An antibody Fv against ribosome maturation factor RimP

Our starting design is an antibody Fv that lies across a helix, several strands and the neighbouring loops of ribosome maturation factor RimP. Every structure and binding effect here comes from computation, not measurement.

The target: MLSKELLKEWVNEVLENTDRFLVDIAIKNDDLILVFLDSDTSLNIDHCVEVSRHIESKLNRDEEDYELRVSSSGLDHPLSLPRQYVKNIGRSIRLELNDGSSHLGKIISADEQQVTIVEIVEKKRNKIKQQETAGELTVAYSDIKEGWPVISFN

The starting design: VH: QVQLQQSGPRLVRPSQTLSLTCAISGDSITSSRIYWSWIRQSPSRGLEWLGRTFYNSSWYNDYAVSVKSRITVNPDTSRNQFTLQLNSVTPEDTALYYCARTGKIFNVYYFDYWGQGTLVTVSS VL: QSALTQPASVSGSPGQSITISCTGTSSDVGVIYIVSWYQQHPDKAPKVLLYDNSKRASGVSSRFSGSKSGNTASLTISGLQAEDQADYHCSSTTLNINIVFGGGTKLTVL

Structure prediction before any mutation:
Amino acid sequence: MLSKELLKEWVNEVLENTDRFLVDIAIKNDDLILVFLDSDTSLNIDHCVEVSRHIESKLNRDEEDYELRVSSSGLDHPLSLPRQYVKNIGRSIRLELNDGSSHLGKIISADEQQVTIVEIVEKKRNKIKQQETAGELTVAYSDIKEGWPVISFN
Amino acid sequence: QVQLQQSGPRLVRPSQTLSLTCAISGDSITSSRIYWSWIRQSPSRGLEWLGRTFYNSSWYNDYAVSVKSRITVNPDTSRNQFTLQLNSVTPEDTALYYCARTGKIFNVYYFDYWGQGTLVTVSS
Amino acid sequence: QSALTQPASVSGSPGQSITISCTGTSSDVGVIYIVSWYQQHPDKAPKVLLYDNSKRASGVSSRFSGSKSGNTASLTISGLQAEDQADYHCSSTTLNINIVFGGGTKLTVL
Repeated sequence: MLSKELLKEWVNEVLENTDRFLVDIAIKNDDLILVFLDSDTSLNIDHCVEVSRHIESKLNRDEEDYELRVSSSGLDHPLSLPRQYVKNIGRSIRLELNDGSSHLGKIISADEQQVTIVEIVEKKRNKIKQQETAGELTVAYSDIKEGWPVISFN
Repeated sequence: QVQLQQSGPRLVRPSQTLSLTCAISGDSITSSRIYWSWIRQSPSRGLEWLGRTFYNSSWYNDYAVSVKSRITVNPDTSRNQFTLQLNSVTPEDTALYYCARTGKIFNVYYFDYWGQGTLVTVSS
Repeated sequence: QSALTQPASVSGSPGQSITISCTGTSSDVGVIYIVSWYQQHPDKAPKVLLYDNSKRASGVSSRFSGSKSGNTASLTISGLQAEDQADYHCSSTTLNINIVFGGGTKLTVL
């Protein structure tokens, strides 16, 4: 059976000594393989195709039939690694925590264990809705259910 | 030899659902590593991929972001065909609609067989 | 607004060679890696000519060839014939596994 550990090994063979890294692997119904990549700088389609080609070279097509997709993590995939939070310092994020709370804010710092945002909240003042900063919020990654990048407006 | 034969209404009123069918001969809708797409063409937008369905032990769908909230592509294995449903149409959905068999090379798709095309007009 | 840019028109005389370009135009599309090419005669569906940049589909004349250099793919038609007069489209796939087409090129045989 194909495992996430084996797929990670194959992906990392291509990514070795680059600023590109594996974000996540999802296997659905034992036959749909989704590989999400990110980069400290920029990721392009050539990088995704290189990984796809390498994985395809390892697969036994006579015994197994897989749908393989290698793509960027982009805006339509949640942040899941400390490295991605560090990459996004200065950008806005929505945090959904394990306790069910949701927080919108700009990342001001991140390390291997936690991220700190300046929270933005909507308040009514004289029946007018306004967004205000609500101070700093520091969250351990273990308390985050999902972190989603958002488009920042000035 | 693979052939794709389209059918469906050519006139649809605004706010209704556009519905088209593509019948497949010379291949199976469950063929491994084959995808079944809908593509439309208009003078203002050119060729535009809308979505696909495919079988790989289970049925999967992918839809273009521009239509994702309104589109459904359904397979029918017993009739070896697939359908397009596009909800809440407007005159901007007036186009020549094609179904296409889709192949894949690594991360990149291509369309090796096309249906004959169906001009759908969205008008009162 | 296409993420792939093609010239609007190209012309040539019978027997000549012409080239049609397809260039990635937005940072979101990035570098074009694998391109497919389609021929479309008036009132007809598109027909695949080339896929994987340079591989000819079954039944396609060897007069059609393809290449890629950097962010530009090229379709070359040698020995131009009257029946080559058609629209030509390129296509590729984005980082988000979205499919894009070029705006198309009308080839006129003089």

Numbering runs sequentially along each chain, without an antibody scheme. VH Phe106 rests on the target's helix, and VL Leu95 lies against target residues 43 to 45. The first two VH loops meet an acidic surface formed by target Asp31, Asp65 and Glu67. Each mutant is built on, and compared with, the best design so far, which we call the reference.

We begin with lysine in place of VH Arg33, glycine in place of VH Ser58 and phenylalanine in place of VL Tyr33. If these go ahead, the reference is predicted to be by far the better binder. Phenylalanine lacks the hydroxyl for tyrosine's hydrogen bond to target Arg53, but the mutant cannot be placed reliably, so contacts cannot settle the cause.

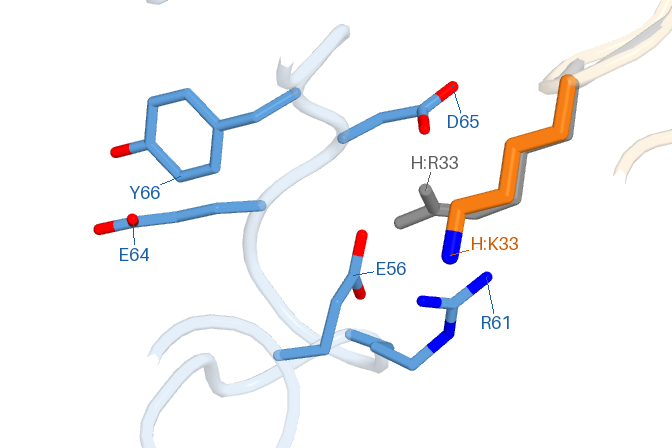
Lysine (orange) in place of VH Arg33 (gray), overlaid on the reference pose, with target Glu56, Arg61 and Asp65 in blue. These views use one predicted model apiece and draw its polar contacts as dashes; the discussion ignores those that don't recur across predictions.

With serine in place of VH Arg33 and glutamine in place of VH Asn107, we expect about the same affinity as the reference. Serine gives up a salt bridge to target Asp65. Glutamine keeps the hydrogen bond to the backbone of target Val70 and reaches the helix, bonding to Ser52. Loss and gain may cancel, and the reference stays.

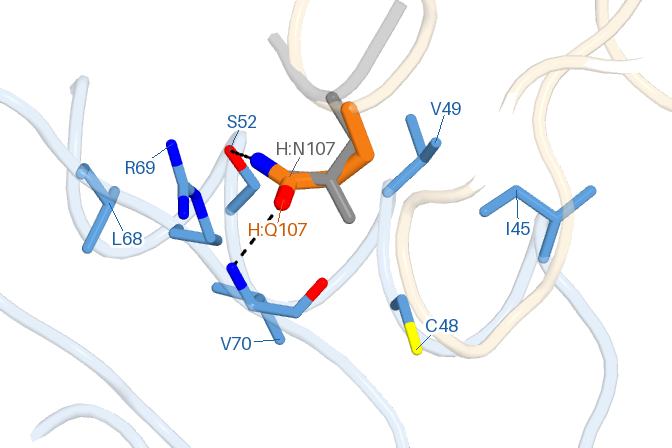
Glutamine in place of VH Asn107, with target Cys48, Val49, Ser52 and Val70.

Now consider arginine in place of VH Phe106 and asparagine in place of VL Val31, which greatly impair predicted binding. The phenylalanine covers target Val49, Ser52, Arg53 and Glu56, while the valine only grazes the target. A flexible, charged chain may be a poor substitute for that ring, though we have no dependable pose to check.

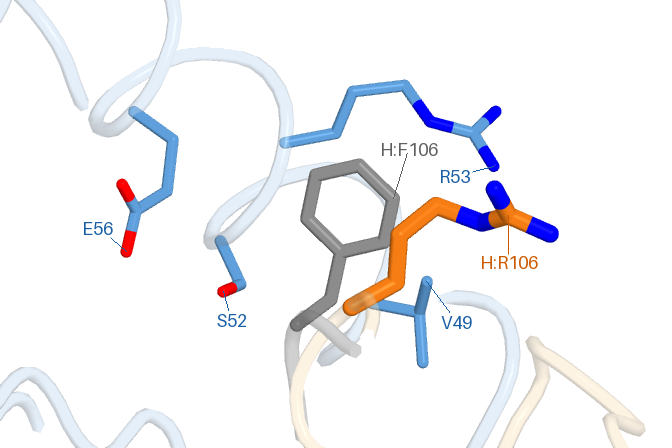
Arginine in place of VH Phe106, overlaid on the reference pose, with target Val49, Ser52, Arg53 and Glu56.

Next come tyrosine in place of VH Phe106 and serine in place of VL Ile32; predicted binding improves. Tyrosine covers the same helix residues, and serine brushes target Ile45 where isoleucine had no lasting contact. Elsewhere, VH Tyr109 gains a hydrogen bond to target Glu67, and VL Lys68 a salt bridge to target Asp46, so the benefit may be indirect. This mutant becomes the reference.

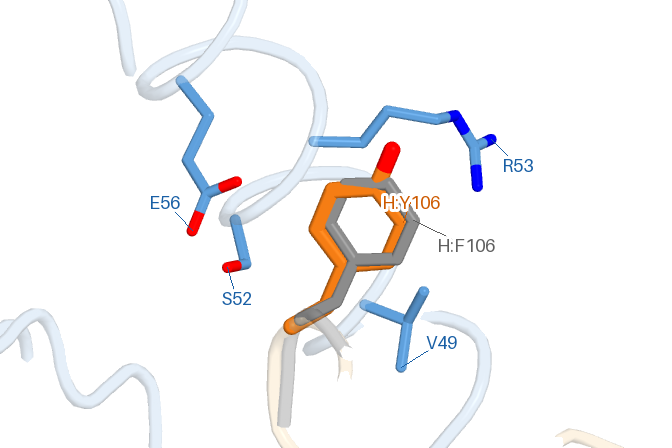
Tyrosine in place of VH Phe106, with target Val49, Ser52, Arg53 and Glu56.

Modelled binding with arginine in place of VH Asn56 and tryptophan in place of VH Asn107 deteriorates. Arginine trades a hydrogen bond to the backbone of target Asp31 for salt bridges to Asp65 and Glu67. Tryptophan, however, leaves target Val70 for Ile45 and Val49, and VH Tyr106 loses part of its hold on the helix. The large ring may be crowding its neighbour.

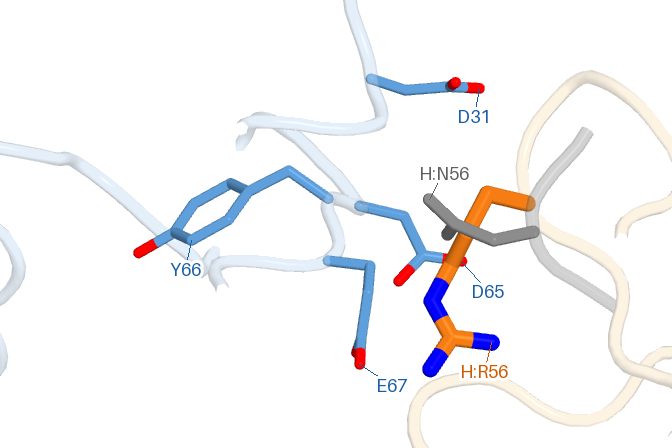
Arginine in place of VH Asn56, with target Asp31, Asp65, Tyr66 and Glu67.

Relative to the reference, aspartate in place of VH Arg33, with phenylalanine in place of both VH Tyr109 and VL Leu95, greatly weakens the predicted association. VL Phe95 still lies against target residues 43 to 45, but hydrogen bonds to target Arg61, Asp65, Glu67 and Ser72 disappear. An aspartate may also be unwelcome near this acidic surface, although we cannot single out one substitution.

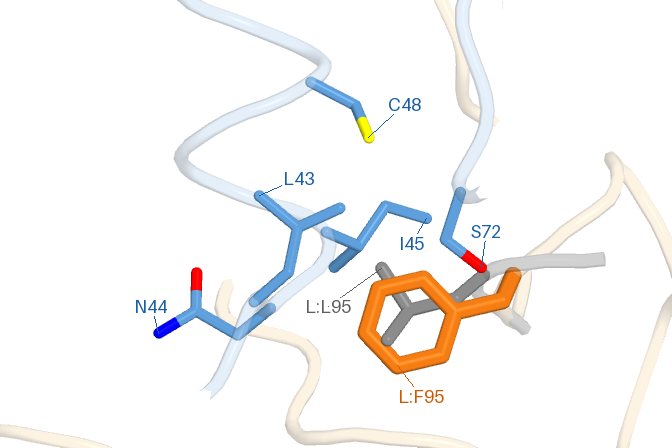
Phenylalanine in place of VL Leu95, with target Leu43, Asn44, Ile45 and Ser72.

If we put arginine in place of VH Ser32 and valine in place of VH Asn107, the reference is predicted to be outperformed. Arginine turns a hydrogen bond with target Asp65 into a salt bridge. Valine gives up asparagine's bond to the target backbone but nestles against Ile45, Cys48 and Val70, a nonpolar patch that plausibly suits it. We carry both forward.

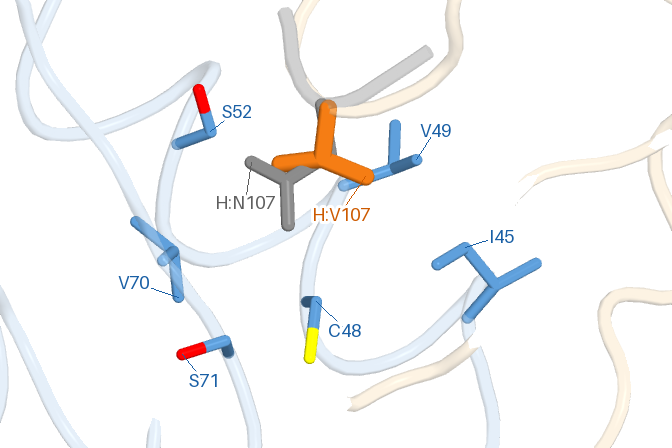
Valine in place of VH Asn107, with target Ile45, Cys48 and Val70.

With serine back in place of VH Arg32, arginine in place of VH Asn56 and isoleucine in place of VL Tyr33, the binder shows a computed gain in affinity. Serine resumes its hydrogen bond to target Asp65. Where asparagine bonded to the backbone of target Asp31 and Asp65, arginine bonds to that of Tyr66 and pairs with Glu67. Isoleucine only skims target Ile45, whereas tyrosine lay against Asn44. This is our new reference, and it suggests that tryptophan was the trouble in the earlier mutant with VH Arg56.

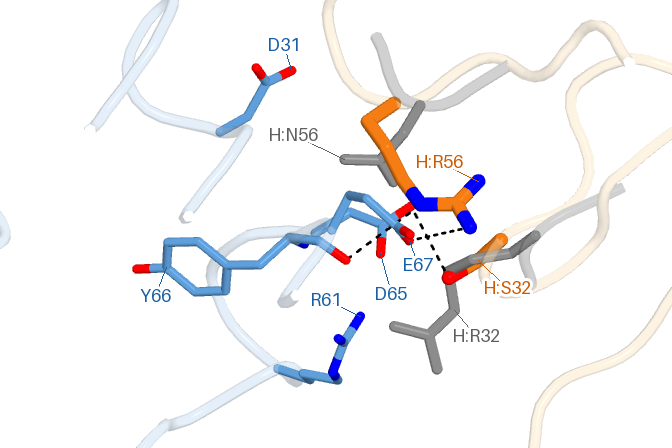
Arginine in place of VH Asn56 and serine in place of VH Arg32, with target Asp31, Arg61, Asp65, Tyr66 and Glu67.

Now consider asparagine in place of VH Ser32, isoleucine in place of VL Ser32 and valine in place of VL Thr93, which impair predicted binding. The serines' hydrogen bonds vanish, from VH to target Asp65 and from VL to target Asp46, while valine stays as marginal as threonine. Those losses, along with a looser hold on target Asp31, may account for the drop.

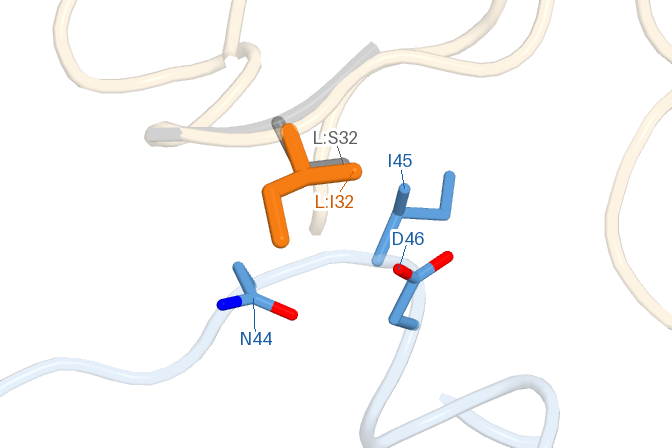
Isoleucine in place of VL Ser32, with target Asn44, Ile45 and Asp46.

Next are phenylalanine in place of VH Tyr60 and tyrosine in place of VH Val108; computed binding deteriorates. Phenylalanine keeps the packing but, lacking a hydroxyl, drops the hydrogen bonds to target Asn29 and Asp31. The new tyrosine loses valine's contact with target Ile45, and VH Ser57 lets go of target Asp31. Either substitution could be responsible.

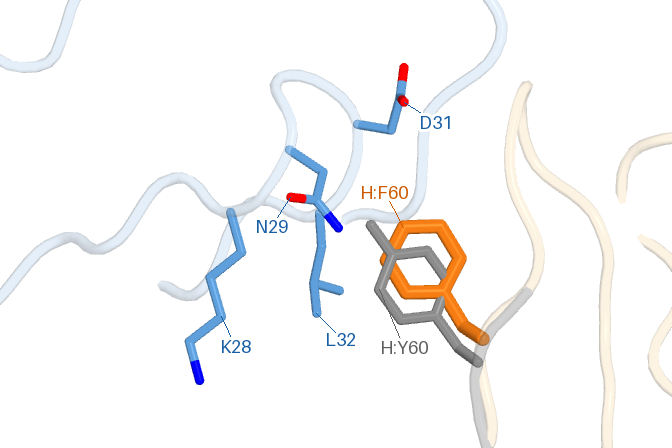
Phenylalanine in place of VH Tyr60, with target Lys28, Asn29, Asp31 and Leu32.

Predicted binding with arginine in place of VH Ser57 and alanine in place of VH Ser58 remains comparable. Both positions still bond to target Asp31 through their backbones, which may explain the tolerance. Arginine swaps serine's side-chain hydrogen bond for packing and forms no salt bridge. We keep the reference.

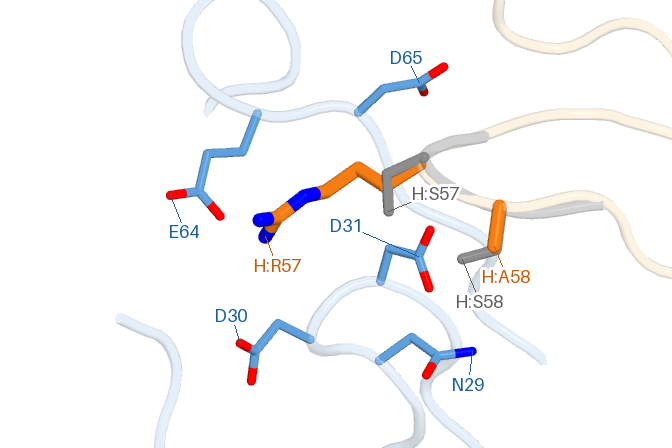
Arginine in place of VH Ser57 and alanine in place of VH Ser58, with target Asn29, Asp31 and Asp65.

Relative to the reference, asparagine in place of VH Ser32, alanine in place of VH Arg33 and leucine in place of VL Ile97 leave the modelled association much the same. Asparagine bonds to the backbone of target Arg61 instead of to Asp65, and alanine touches Arg61 without bringing a like charge. Leucine covers target Arg69 and Ser71 as isoleucine does. These look like even trades, and none is carried forward.

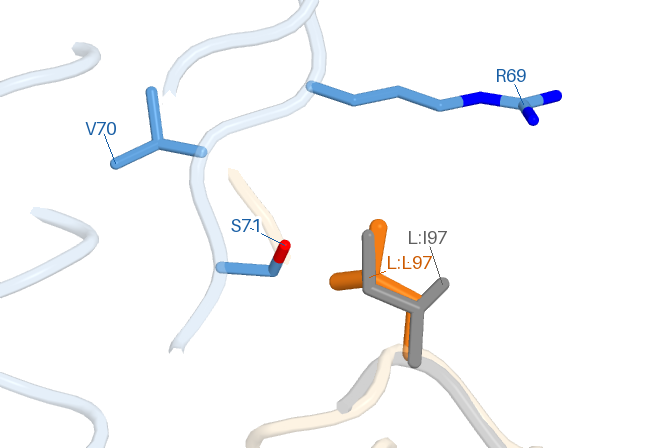
Leucine in place of VL Ile97, with target Arg69, Val70 and Ser71.

If we put tryptophan in place of VH Val107 and alanine in place of VH Asp112, the reference is expected to be much the better binder. Tryptophan keeps valine's partners and even bonds to the backbone of target Val70. But VH Tyr106 loses target Val49, VH Val108 loses Ile45, and VL Leu95 loses Leu43, again suggesting crowding. VH position 112 makes no lasting target contact either way, though it could influence the loop's shape.

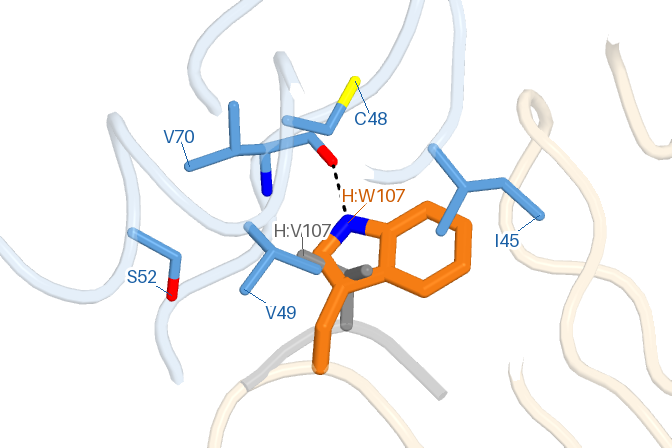
Tryptophan in place of VH Val107, with target Ile45, Cys48, Val49 and Val70.

With threonine in place of VH Arg33, histidine in place of VH Tyr35 and isoleucine in place of VL Val29, predicted affinity is on a par with the reference. Threonine still touches target Arg61, histidine keeps the hydrogen bond to target Glu67 without the packing, and the VL position goes from slight contact to no steady contact. The reference stands.

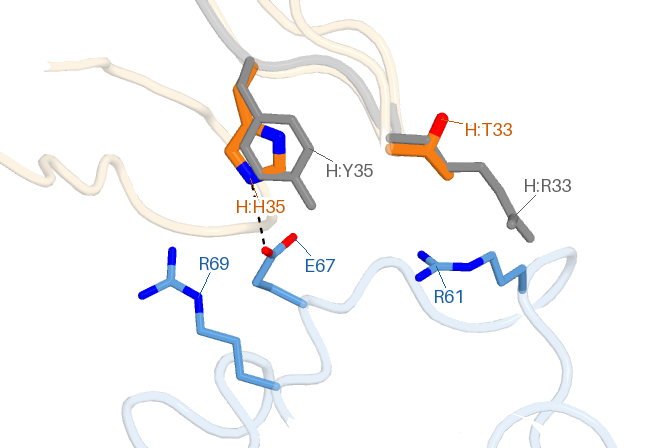
Threonine in place of VH Arg33 and histidine in place of VH Tyr35, with target Arg61, Glu67 and Arg69.

That reference is our best design overall, predicted to bind far better than the start. It carries Arg56, Tyr106 and Val107 in VH, and Ser32 and Ile33 in VL.

Its sequence: VH: QVQLQQSGPRLVRPSQTLSLTCAISGDSITSSRIYWSWIRQSPSRGLEWLGRTFYRSSWYNDYAVSVKSRITVNPDTSRNQFTLQLNSVTPEDTALYYCARTGKIYVVYYFDYWGQGTLVTVSS VL: QSALTQPASVSGSPGQSITISCTGTSSDVGVSIIVSWYQQHPDKAPKVLLYDNSKRASGVSSRFSGSKSGNTASLTISGLQAEDQADYHCSSTTLNINIVFGGGTKLTVL

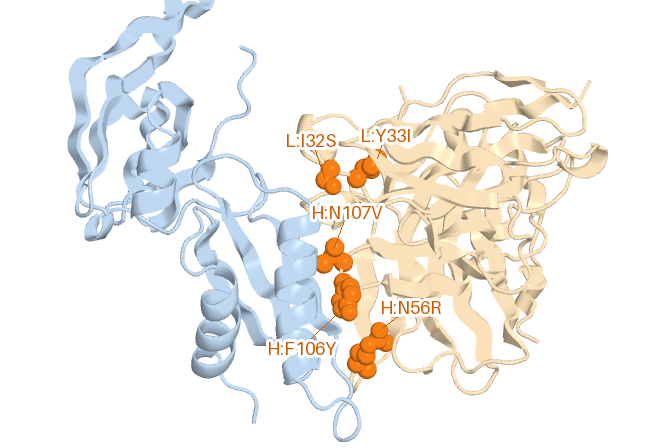
The whole final complex, with the target pale blue, the binder pale orange and side chains that differ from the start as orange spheres.

So what does RimP want? Because the substitutions come in groups, the preference at each position is an inference. Around the target's helix, the predictions favor an aromatic ring at VH 106, compact nonpolar side chains at VH 107 and 108, and leucine at VL 95. On the acidic surface, they favor positive charges at VH 56 and 104 to meet target Glu67. They also favor hydroxyl groups at VH 60 and VL 32, to bond with target Asp31 and Asp46 respectively.

There is more latitude at VH 57 and 58, where the backbone makes the hydrogen bonds that persist, and VH 33 accepts small neutral residues. The predictions argue against tryptophan at VH 107, arginine at VH 106, aspartate at VH 33, and any new contact that comes at the expense of its neighbours.